Biochemist: The target is a putative isochorismatase family protein from Euryarchaeota: MPKRSNLSPKRSALIVVDMQNDFCMKEGALYIKGAEEIFGNTRKAIEEARISKVKVIFTQDWHEEDDPEFDIWPKHCVRDTWGSEIIEVLGLSKEDHKIKKRKYSAFFGTDLDLFLKENGIEDLVICGVMTNICVLHTAGDASMRGYNVFILKDCVKAPSDYEEEYALKHMENVFNAKVIRSDEI

The starting design is a 67-residue minibinder: RVAGFSEADRDQVARLLRKASEQGLFKNPYITFSEEQEERAKRDPAFLRSHVNHPDDPEVEEFLARH

Here is the predicted structure of the unmutated complex.
């Protein structure tokens, strides 16, 4: 398997966006059809990041019961519920860094940027769901903040093929992200 | 816990979800409804209520008001 050798583990982080029960499990409030297809690749990417001493960061949608977002979405990822928990198959460790967010971008209203700067991170490898929403908005904020952005196209999932393809092209062409497979890192 | 709905109520939940899909009554166009989500809605009226806009449809309003 060819691997890209340009990423430095000391300056790289893997950001696993919103891989939570409400998005990923078939009974979840906002289940994404086919979400299961990325579980194996994502788990492997997490394991390889840990072996290589790359920081692993999980983000979580973390809403209050009365969040205004529920005017246009069903209740989902309400704090301290099964829906807000990260899916078990990814093997979350107590030592993993977690970012709780109330908006699409993992940067909006969180300490993610501070954490990245404090750890000297320059390169962000992003995976998770939904490709066209939280992944896209996180990648956009990362790009505008000067991070080098890499998207693992086999570790992201959108509600449809159209949204998936459009979001990946948008991140590549507009955010200057590198869209690659998980086995290329 | 075992489902708290009668068989007739569970059948009505399935019908209401089909109606919501066909008539655009879900809160968001990205919402799709798996068999597992349908079974959850059959056990939990709040789950159903959270997903469906409440248009002036007497059947939907009557069912949600009972639960």
């Amino acid at each position: 398997m060819p691997k890209r050798s340009n990423l430095s583990p000391k300056r790289s982080a893997l950001i696993v966006v919103d891989m939570q029960n409400d998005f990923c499990m078939k009974e979840g409030a906002l289940y994404i059809k086919g979400a299961e297809e990325i579980f194996g690749n994502t788990r492997k990417a997490i394991e390889e990041a840990r072996i290589s001493k790359v920081k692993v960061i999980f983000t979580q949608d973390w809403h209050e019961e009365d969040d205004p977002e529920f005017d246009i979405w069903p209740k989902h990822c309400v704090r301290d519920t099964w829906g807000s928990e990260i899916i078990e198959v990814l093997g979350l460790s107590k030592e993993d860094h977690k970012i709780k967010k109330r908006k699409y971008s993992a940067f909006f209203g969180t300490d993610l940027d501070l954490f990245l700067k404090e750890n000297g991170i320059e390169d962000l490898v992003i995976c998770g769901v939904m490709t066209n929403i939280c992944v896209l908005h996180t990648a956009g904020d990362a790009s505008m903040r000067g991070y080098n952005v890499f998207i693992l196209k086999d570790c992201v999932k959108a509600p449809s093929d159209y949204e998936e393809e459009y979001a990946l092209k948008h991140m590549e062409n507009v955010f200057n992200a590198k869209v690659i497979r998980s086995d290329e890192i | 816990r075992v489902a708290g709905f009668s068989e007739a109520d569970r059948d009505q939940v399935a019908r209401l979800l089909r109606k919501a899909s066909e008539q655009g009554l879900f809160k968001n166009p990205y919402i799709t409804f798996s068999e597992e989500q349908e079974e959850r809605a059959k056990r939990d009226p709040a789950f159903l209520r959270s997903h469906v806009n409440h248009p002036d449809d007497p059947e939907v309003e009557e069912f949600l008001a009972r639960h």

Where do they meet?

Structural biologist: A binder loop and helices 2 and 3 cover target stretches Lys26–Tyr31 and Phe70–Lys75, and reach Ile133, Pro159 and Glu163. Every structure and change in binding here is computed, not measured. Each variant faces the reference, the best design so far.

Biochemist: Binder Tyr30 rests on target Trp73, Ile133, Pro159 and Glu163, Glu36 on target Lys26 and Glu27, and Ser50 hydrogen-bonds to target Lys75's backbone. Is p.Tyr30Arg/p.Glu36Ile/p.Ser50Met predicted to bind more or less avidly?

Structural biologist: Far less avidly, with no reliable placement. Losing the ring from a largely hydrophobic patch may hurt, but the swaps cannot be separated.

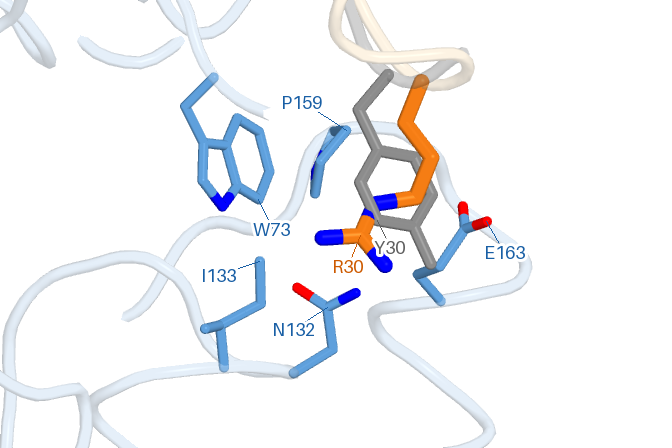
Binder p.Tyr30Arg, overlaid on the reference pose near target Trp73, Ile133, Pro159 and Glu163, with the old side chain gray, the new orange and the target blue. Only one of the repeated predictions is pictured each time, with dashes for its possible hydrogen bonds; the discussion ignores those that don't recur across predictions.

Biochemist: Binder Asn28 bonds to target Ile72's backbone and touches Trp73; binder Arg40 bonds to target Glu27's backbone. What would you expect from p.Asn28Asp/p.Tyr30Trp/p.Arg40His?

Structural biologist: Expect much weaker binding, and no trustworthy pose. Aspartate lacks asparagine's hydrogen-bond donor, tryptophan needs more room and histidine has less reach; any could matter.

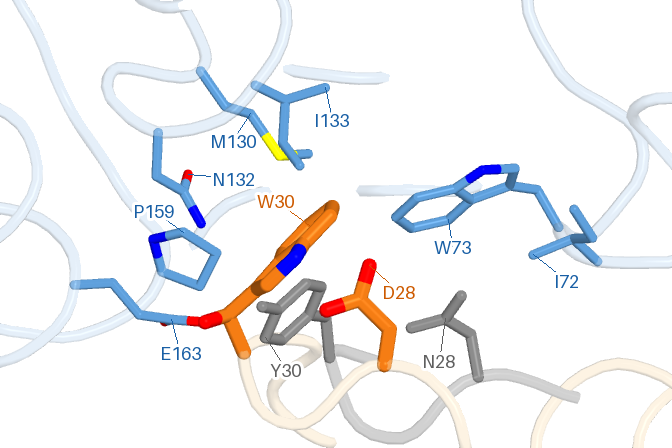
Binder p.Asn28Asp/p.Tyr30Trp near target Ile72, Trp73 and Ile133.

Biochemist: Binder Ser34 bonds to target Lys26's backbone and touches Tyr31. Binder His51 bonds to target Ala29's backbone and lies against Ala29 and Pro74. Is p.Ser34Tyr/p.His51Ala predicted to be better?

Structural biologist: No, far worse, without a dependable pose. Tyrosine may crowd a small site, while alanine removes a ring bridging both target stretches.

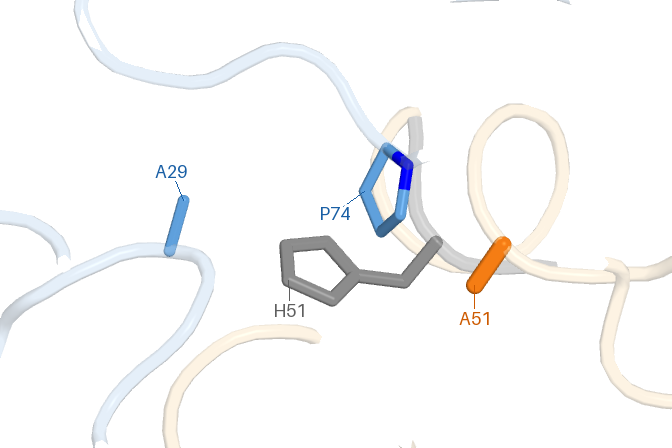
Binder p.His51Ala beside target Ala29 and Pro74.

Biochemist: Binder Phe5, Asn53 and Pro55 have no lasting target contacts. Would p.Phe5Leu/p.Asn53Arg/p.Pro55Val disrupt binding?

Structural biologist: No, predicted binding improves, and this becomes the reference. The replacements make no lasting contacts either, so the interface doesn't explain the gain.

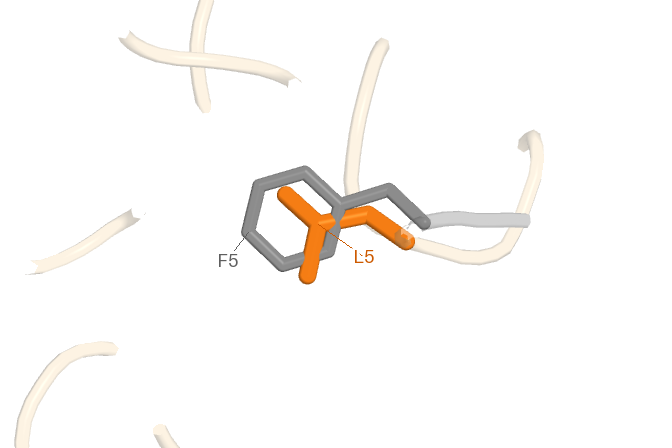
Binder p.Phe5Leu, with no target residue close enough to draw.

Biochemist: Binder Glu7, in helix 1, has no stable contact. In helix 2, Gln37 touches target Glu27 and bonds to Gly28's backbone. Would dropping p.Glu7Pro/p.Glu36Gln/p.Gln37Met mean missing a better binder?

Structural biologist: No, predicted binding declines. Gln36 keeps its predecessor's contacts, and binder Arg53 replaces binder Lys27 in bonding to target Phe70's backbone. Met37 still touches target Glu27 but loses the Gly28 bond, a possible cost.

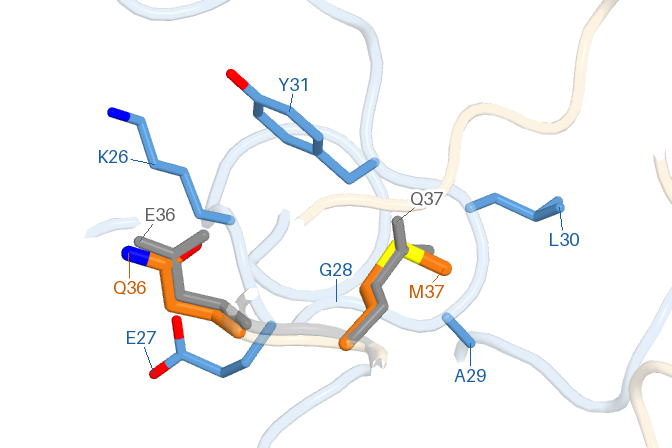
Binder p.Glu36Gln/p.Gln37Met along target Lys26–Tyr31.

Biochemist: Does p.Gln37Met alone, at that same contact, bind less well than the reference?

Structural biologist: Yes, far less well in the prediction, with no credible pose. In this background, the glutamine's hydrogen bond may help hold helix 2 in place.

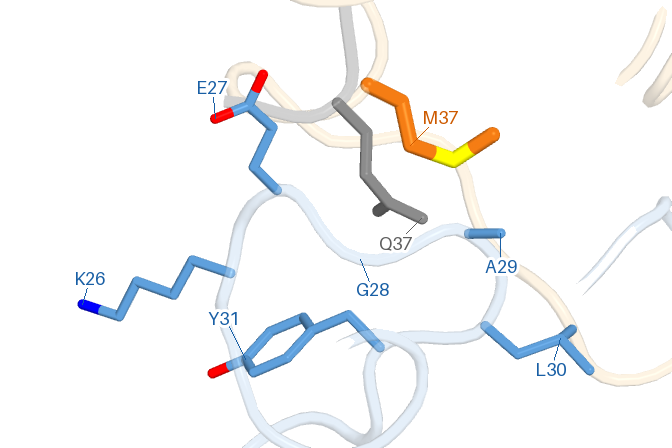
Binder p.Gln37Met, overlaid on the reference pose near target Glu27 and Gly28.

Biochemist: And p.Glu36Gln/p.Gln37Met, both facing target Glu27: more or less avid?

Structural biologist: Much less avid, by prediction, and again without a settled pose. Including Pro7 softens this pair's penalty, for reasons the contacts don't reveal.

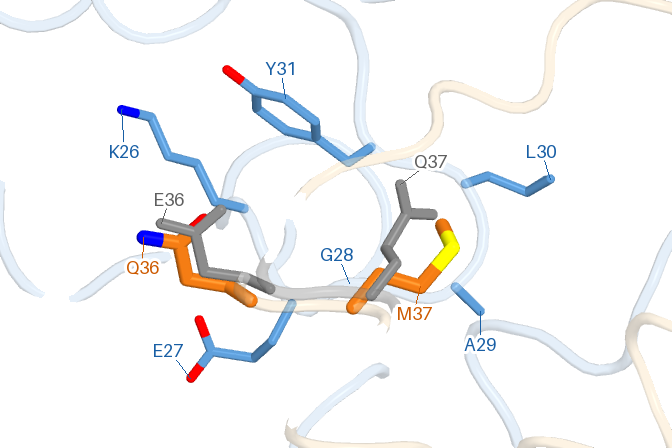
Binder p.Glu36Gln/p.Gln37Met near target Lys26, Glu27 and Gly28.

Biochemist: What would you expect from p.Glu7Pro/p.Glu36Gln, leaving binder Gln37 in place?

Structural biologist: Expect stronger binding; both swaps join the reference. Gln36 still lies against target Lys26 and Glu27, and Pro7 makes no stable contact. Removing a negative charge beside target Glu27 may help, though neither swap is tested alone.

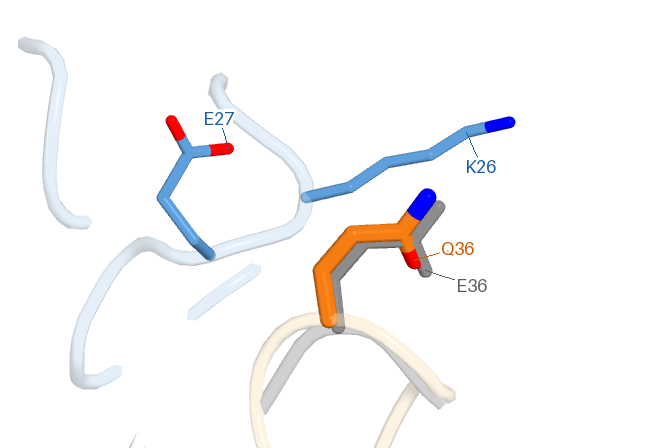
Binder p.Glu36Gln against target Lys26 and Glu27.

Biochemist: Back to binder Ser34, the loop residue at target Lys26 and Tyr31. Is p.Ser34Thr predicted to be the better binder?

Structural biologist: Yes, predicted better, so it carries forward. Threonine keeps both contacts, and its added methyl may steady the loop. Binder Arg40 gains a salt bridge with target Asp22, while binder Arg53 gains one with target Asp71 and a bond to Phe70's backbone. Binder Lys27 lets go of target Phe70 and Ile72.

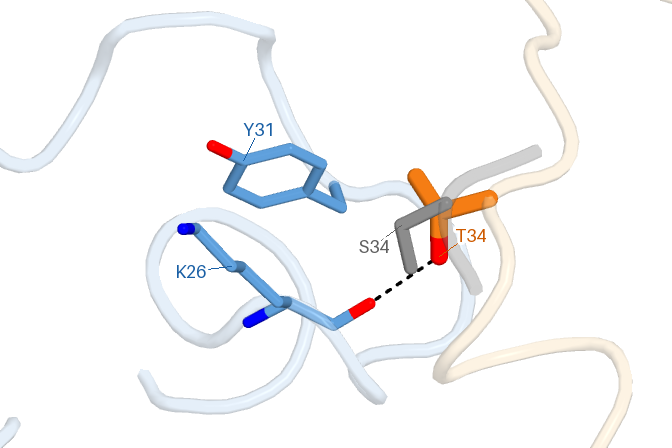
Binder p.Ser34Thr beside target Lys26 and Tyr31.

Biochemist: Binder Ile31 touches target Pro74. Binder His54 now nestles against target Asp71 through Pro74, bonding to the Phe70 and Trp73 backbones. Would p.Ile31Leu/p.His54Lys disrupt binding?

Structural biologist: Yes, severely, in the prediction. Leu31 loses its contact, and Lys54 holds only target Asp71. Binder Phe26 moves onto target Ile72 through Pro74, but binder Asn28's bond, Arg53's salt bridge and Tyr30's contact with target Glu163 go. Flexible lysine probably cannot replace the compact ring, though Leu31 may contribute.

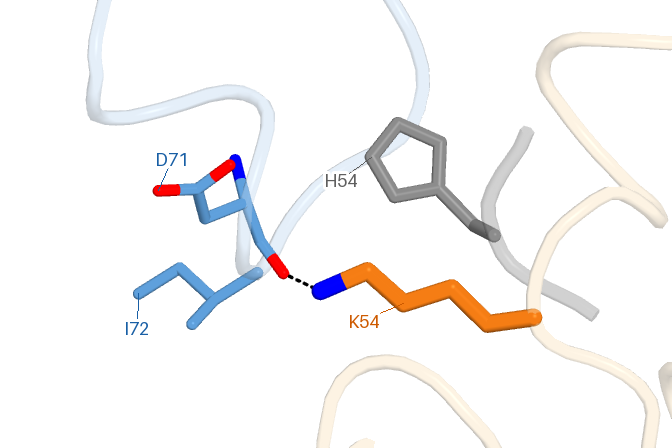
Binder p.His54Lys near target Asp71 and Ile72, with the old binder overlaid on the new pose.

Biochemist: Binder Arg40 holds target Asp22 and Glu27, and binder Phe47, in helix 3, covers target Ala29. Would skipping p.Arg40Leu/p.Phe47Ile mean missing a better binder?

Structural biologist: No, predicted binding falls sharply. Ile47 still meets target Ala29, but Leu40 only grazes Glu27, and binder Ser50 loses its bond. Leucine can make neither of arginine's polar links, which is the likelier cause.

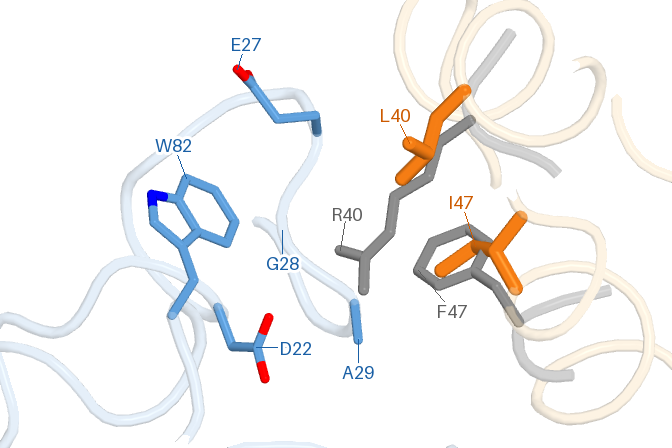
Binder p.Arg40Leu/p.Phe47Ile near target Asp22, Glu27 and Ala29.

Biochemist: Does p.His54Tyr, changing the ring against target Phe70–Pro74, bind less well?

Structural biologist: Yes, it is predicted to be far weaker. Tyr54 finds no lasting contact, and binder Arg53 loses both links, although binder Lys27 regains target Phe70. The site seems to need histidine's size and ring nitrogens, which neither tyrosine nor lysine supplies.

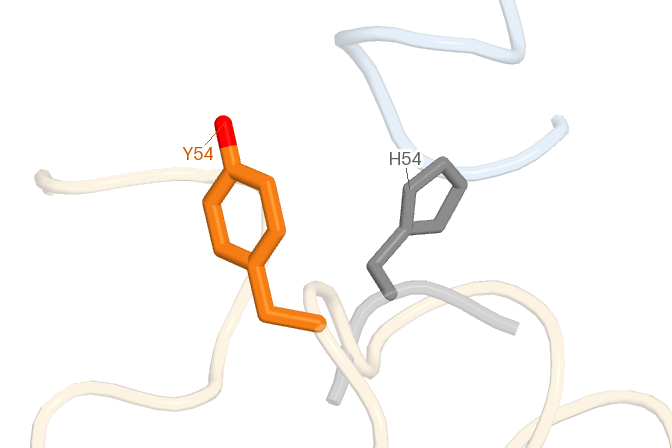
Binder p.His54Tyr, with the old binder overlaid on the new pose and no target residue close enough to draw.

Biochemist: Binder Asn28 still holds target Ile72 and Trp73, and binder Gln37 now bonds to both target Gly28 and Ala29 backbones. Is p.Asn28His/p.Gln37Lys more or less avid?

Structural biologist: Far less avid, as computed, with no convincing placement. Both swaps remove amides at backbone contacts, and either replacement could fit poorly.

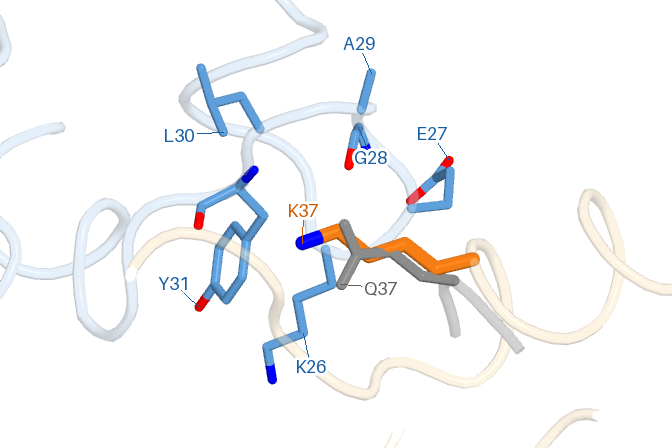
Binder p.Gln37Lys, overlaid on the reference pose near target Glu27, Gly28 and Ala29.

Biochemist: What would you expect from p.Gln37Met/p.Asp57Ser, pairing that glutamine with a binder loop residue lacking steady contacts?

Structural biologist: Expect stronger binding; this is the new reference. Met37 gives up the hydrogen bonds and lies against target Glu27 and Ala29, while Ser57 stays uninvolved. Methionine's earlier setbacks suggest that context matters: Thr34 and the new salt bridges may now secure the pose, or Ser57 may help indirectly.

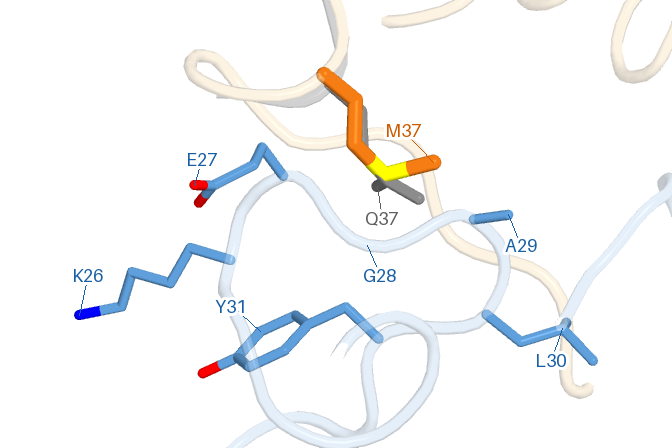
Binder p.Gln37Met beside target Glu27 and Ala29.

Biochemist: Binder Tyr30 now also hydrogen-bonds to target Glu163, Phe47 covers target Ala29, and Arg53 holds target Phe70 and Asp71. Is p.Tyr30Arg/p.Phe47Leu/p.Arg53His predicted to be better?

Structural biologist: No, far worse. Arg30 forms a salt bridge with target Glu163 and keeps Trp73 and Pro159, but loses Ile133. Leu47 retains target Ala29, while His53 merely brushes Phe70. Binder Met37 picks up target Gly28, but binder Asn28 and Thr32 lose their bonds to target Ile72 and Tyr31. The new charge pair apparently cannot repay those losses.

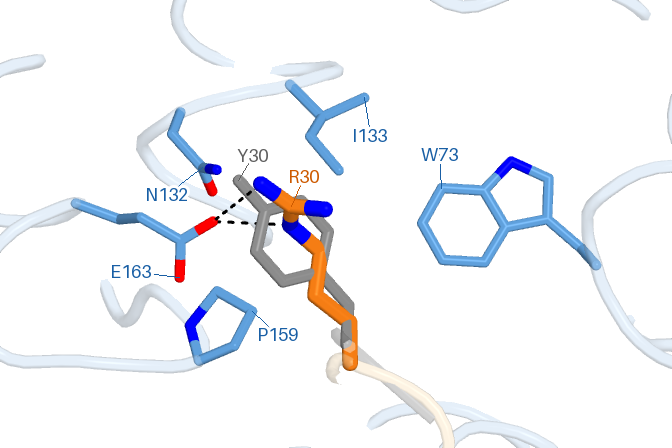
Binder p.Tyr30Arg near target Trp73, Ile133, Pro159 and Glu163.

Biochemist: Binder Met37 lies on target Glu27 and Ala29, and binder Ser50 touches and bonds to target Lys75. Would p.Met37Glu/p.Ser50Trp disrupt binding?

Structural biologist: Yes, predicted binding drops steeply, and no reliable pose emerges. Glutamate may repel target Glu27, and tryptophan may be too bulky for serine's place.

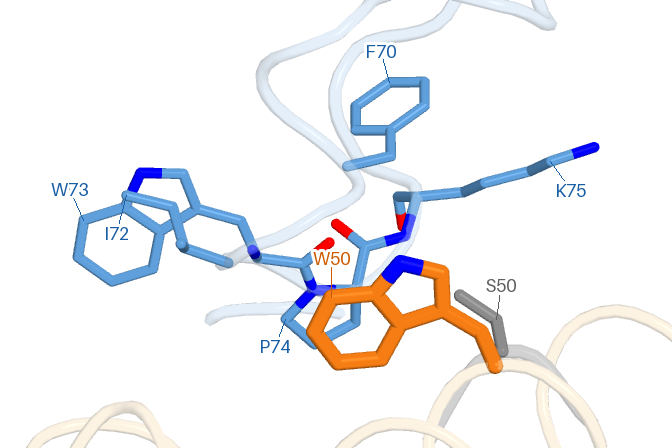
Binder p.Ser50Trp, overlaid on the reference pose near target Pro74 and Lys75.

Biochemist: Which design comes out best?

Structural biologist: The one carrying p.Phe5Leu/p.Glu7Pro/p.Ser34Thr/p.Glu36Gln/p.Gln37Met/p.Asn53Arg/p.Pro55Val/p.Asp57Ser, predicted to bind far better than the start, with a confidently modelled interface: RVAGLSPADRDQVARLLRKASEQGLFKNPYITFTEQMEERAKRDPAFLRSHVRHVDSPEVEEFLARH

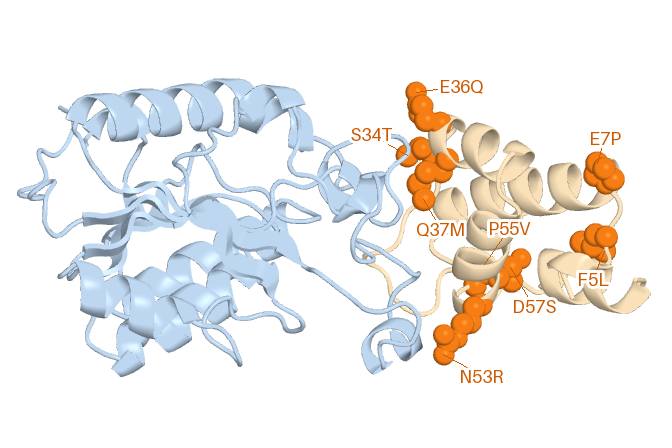
The final complex, with the target pale blue, the binder pale orange and changed side chains as orange spheres.

Biochemist: So what does this target want?

Structural biologist: The predictions favor binder side chains that hydrogen-bond to its exposed backbone: Asn28, Thr34, Ser50, His51 and His54. They favor binder Arg40 and Arg53 reaching target Asp22 and Asp71, and uncharged Gln36 and Met37 beside target Glu27, though methionine gains only in one background. For packing, they favor binder Tyr30 across target Trp73, Ile133 and Pro159, Ile31 on target Pro74, and Phe47 on target Ala29.

They argue against bulk at binder positions 34 and 50, charge at 37, shortening either arginine, and replacing Asn28, Tyr30 or either histidine. Most of those warnings rest on combined swaps; the evidence from single swaps is clearest for choosing Thr34 and keeping His54.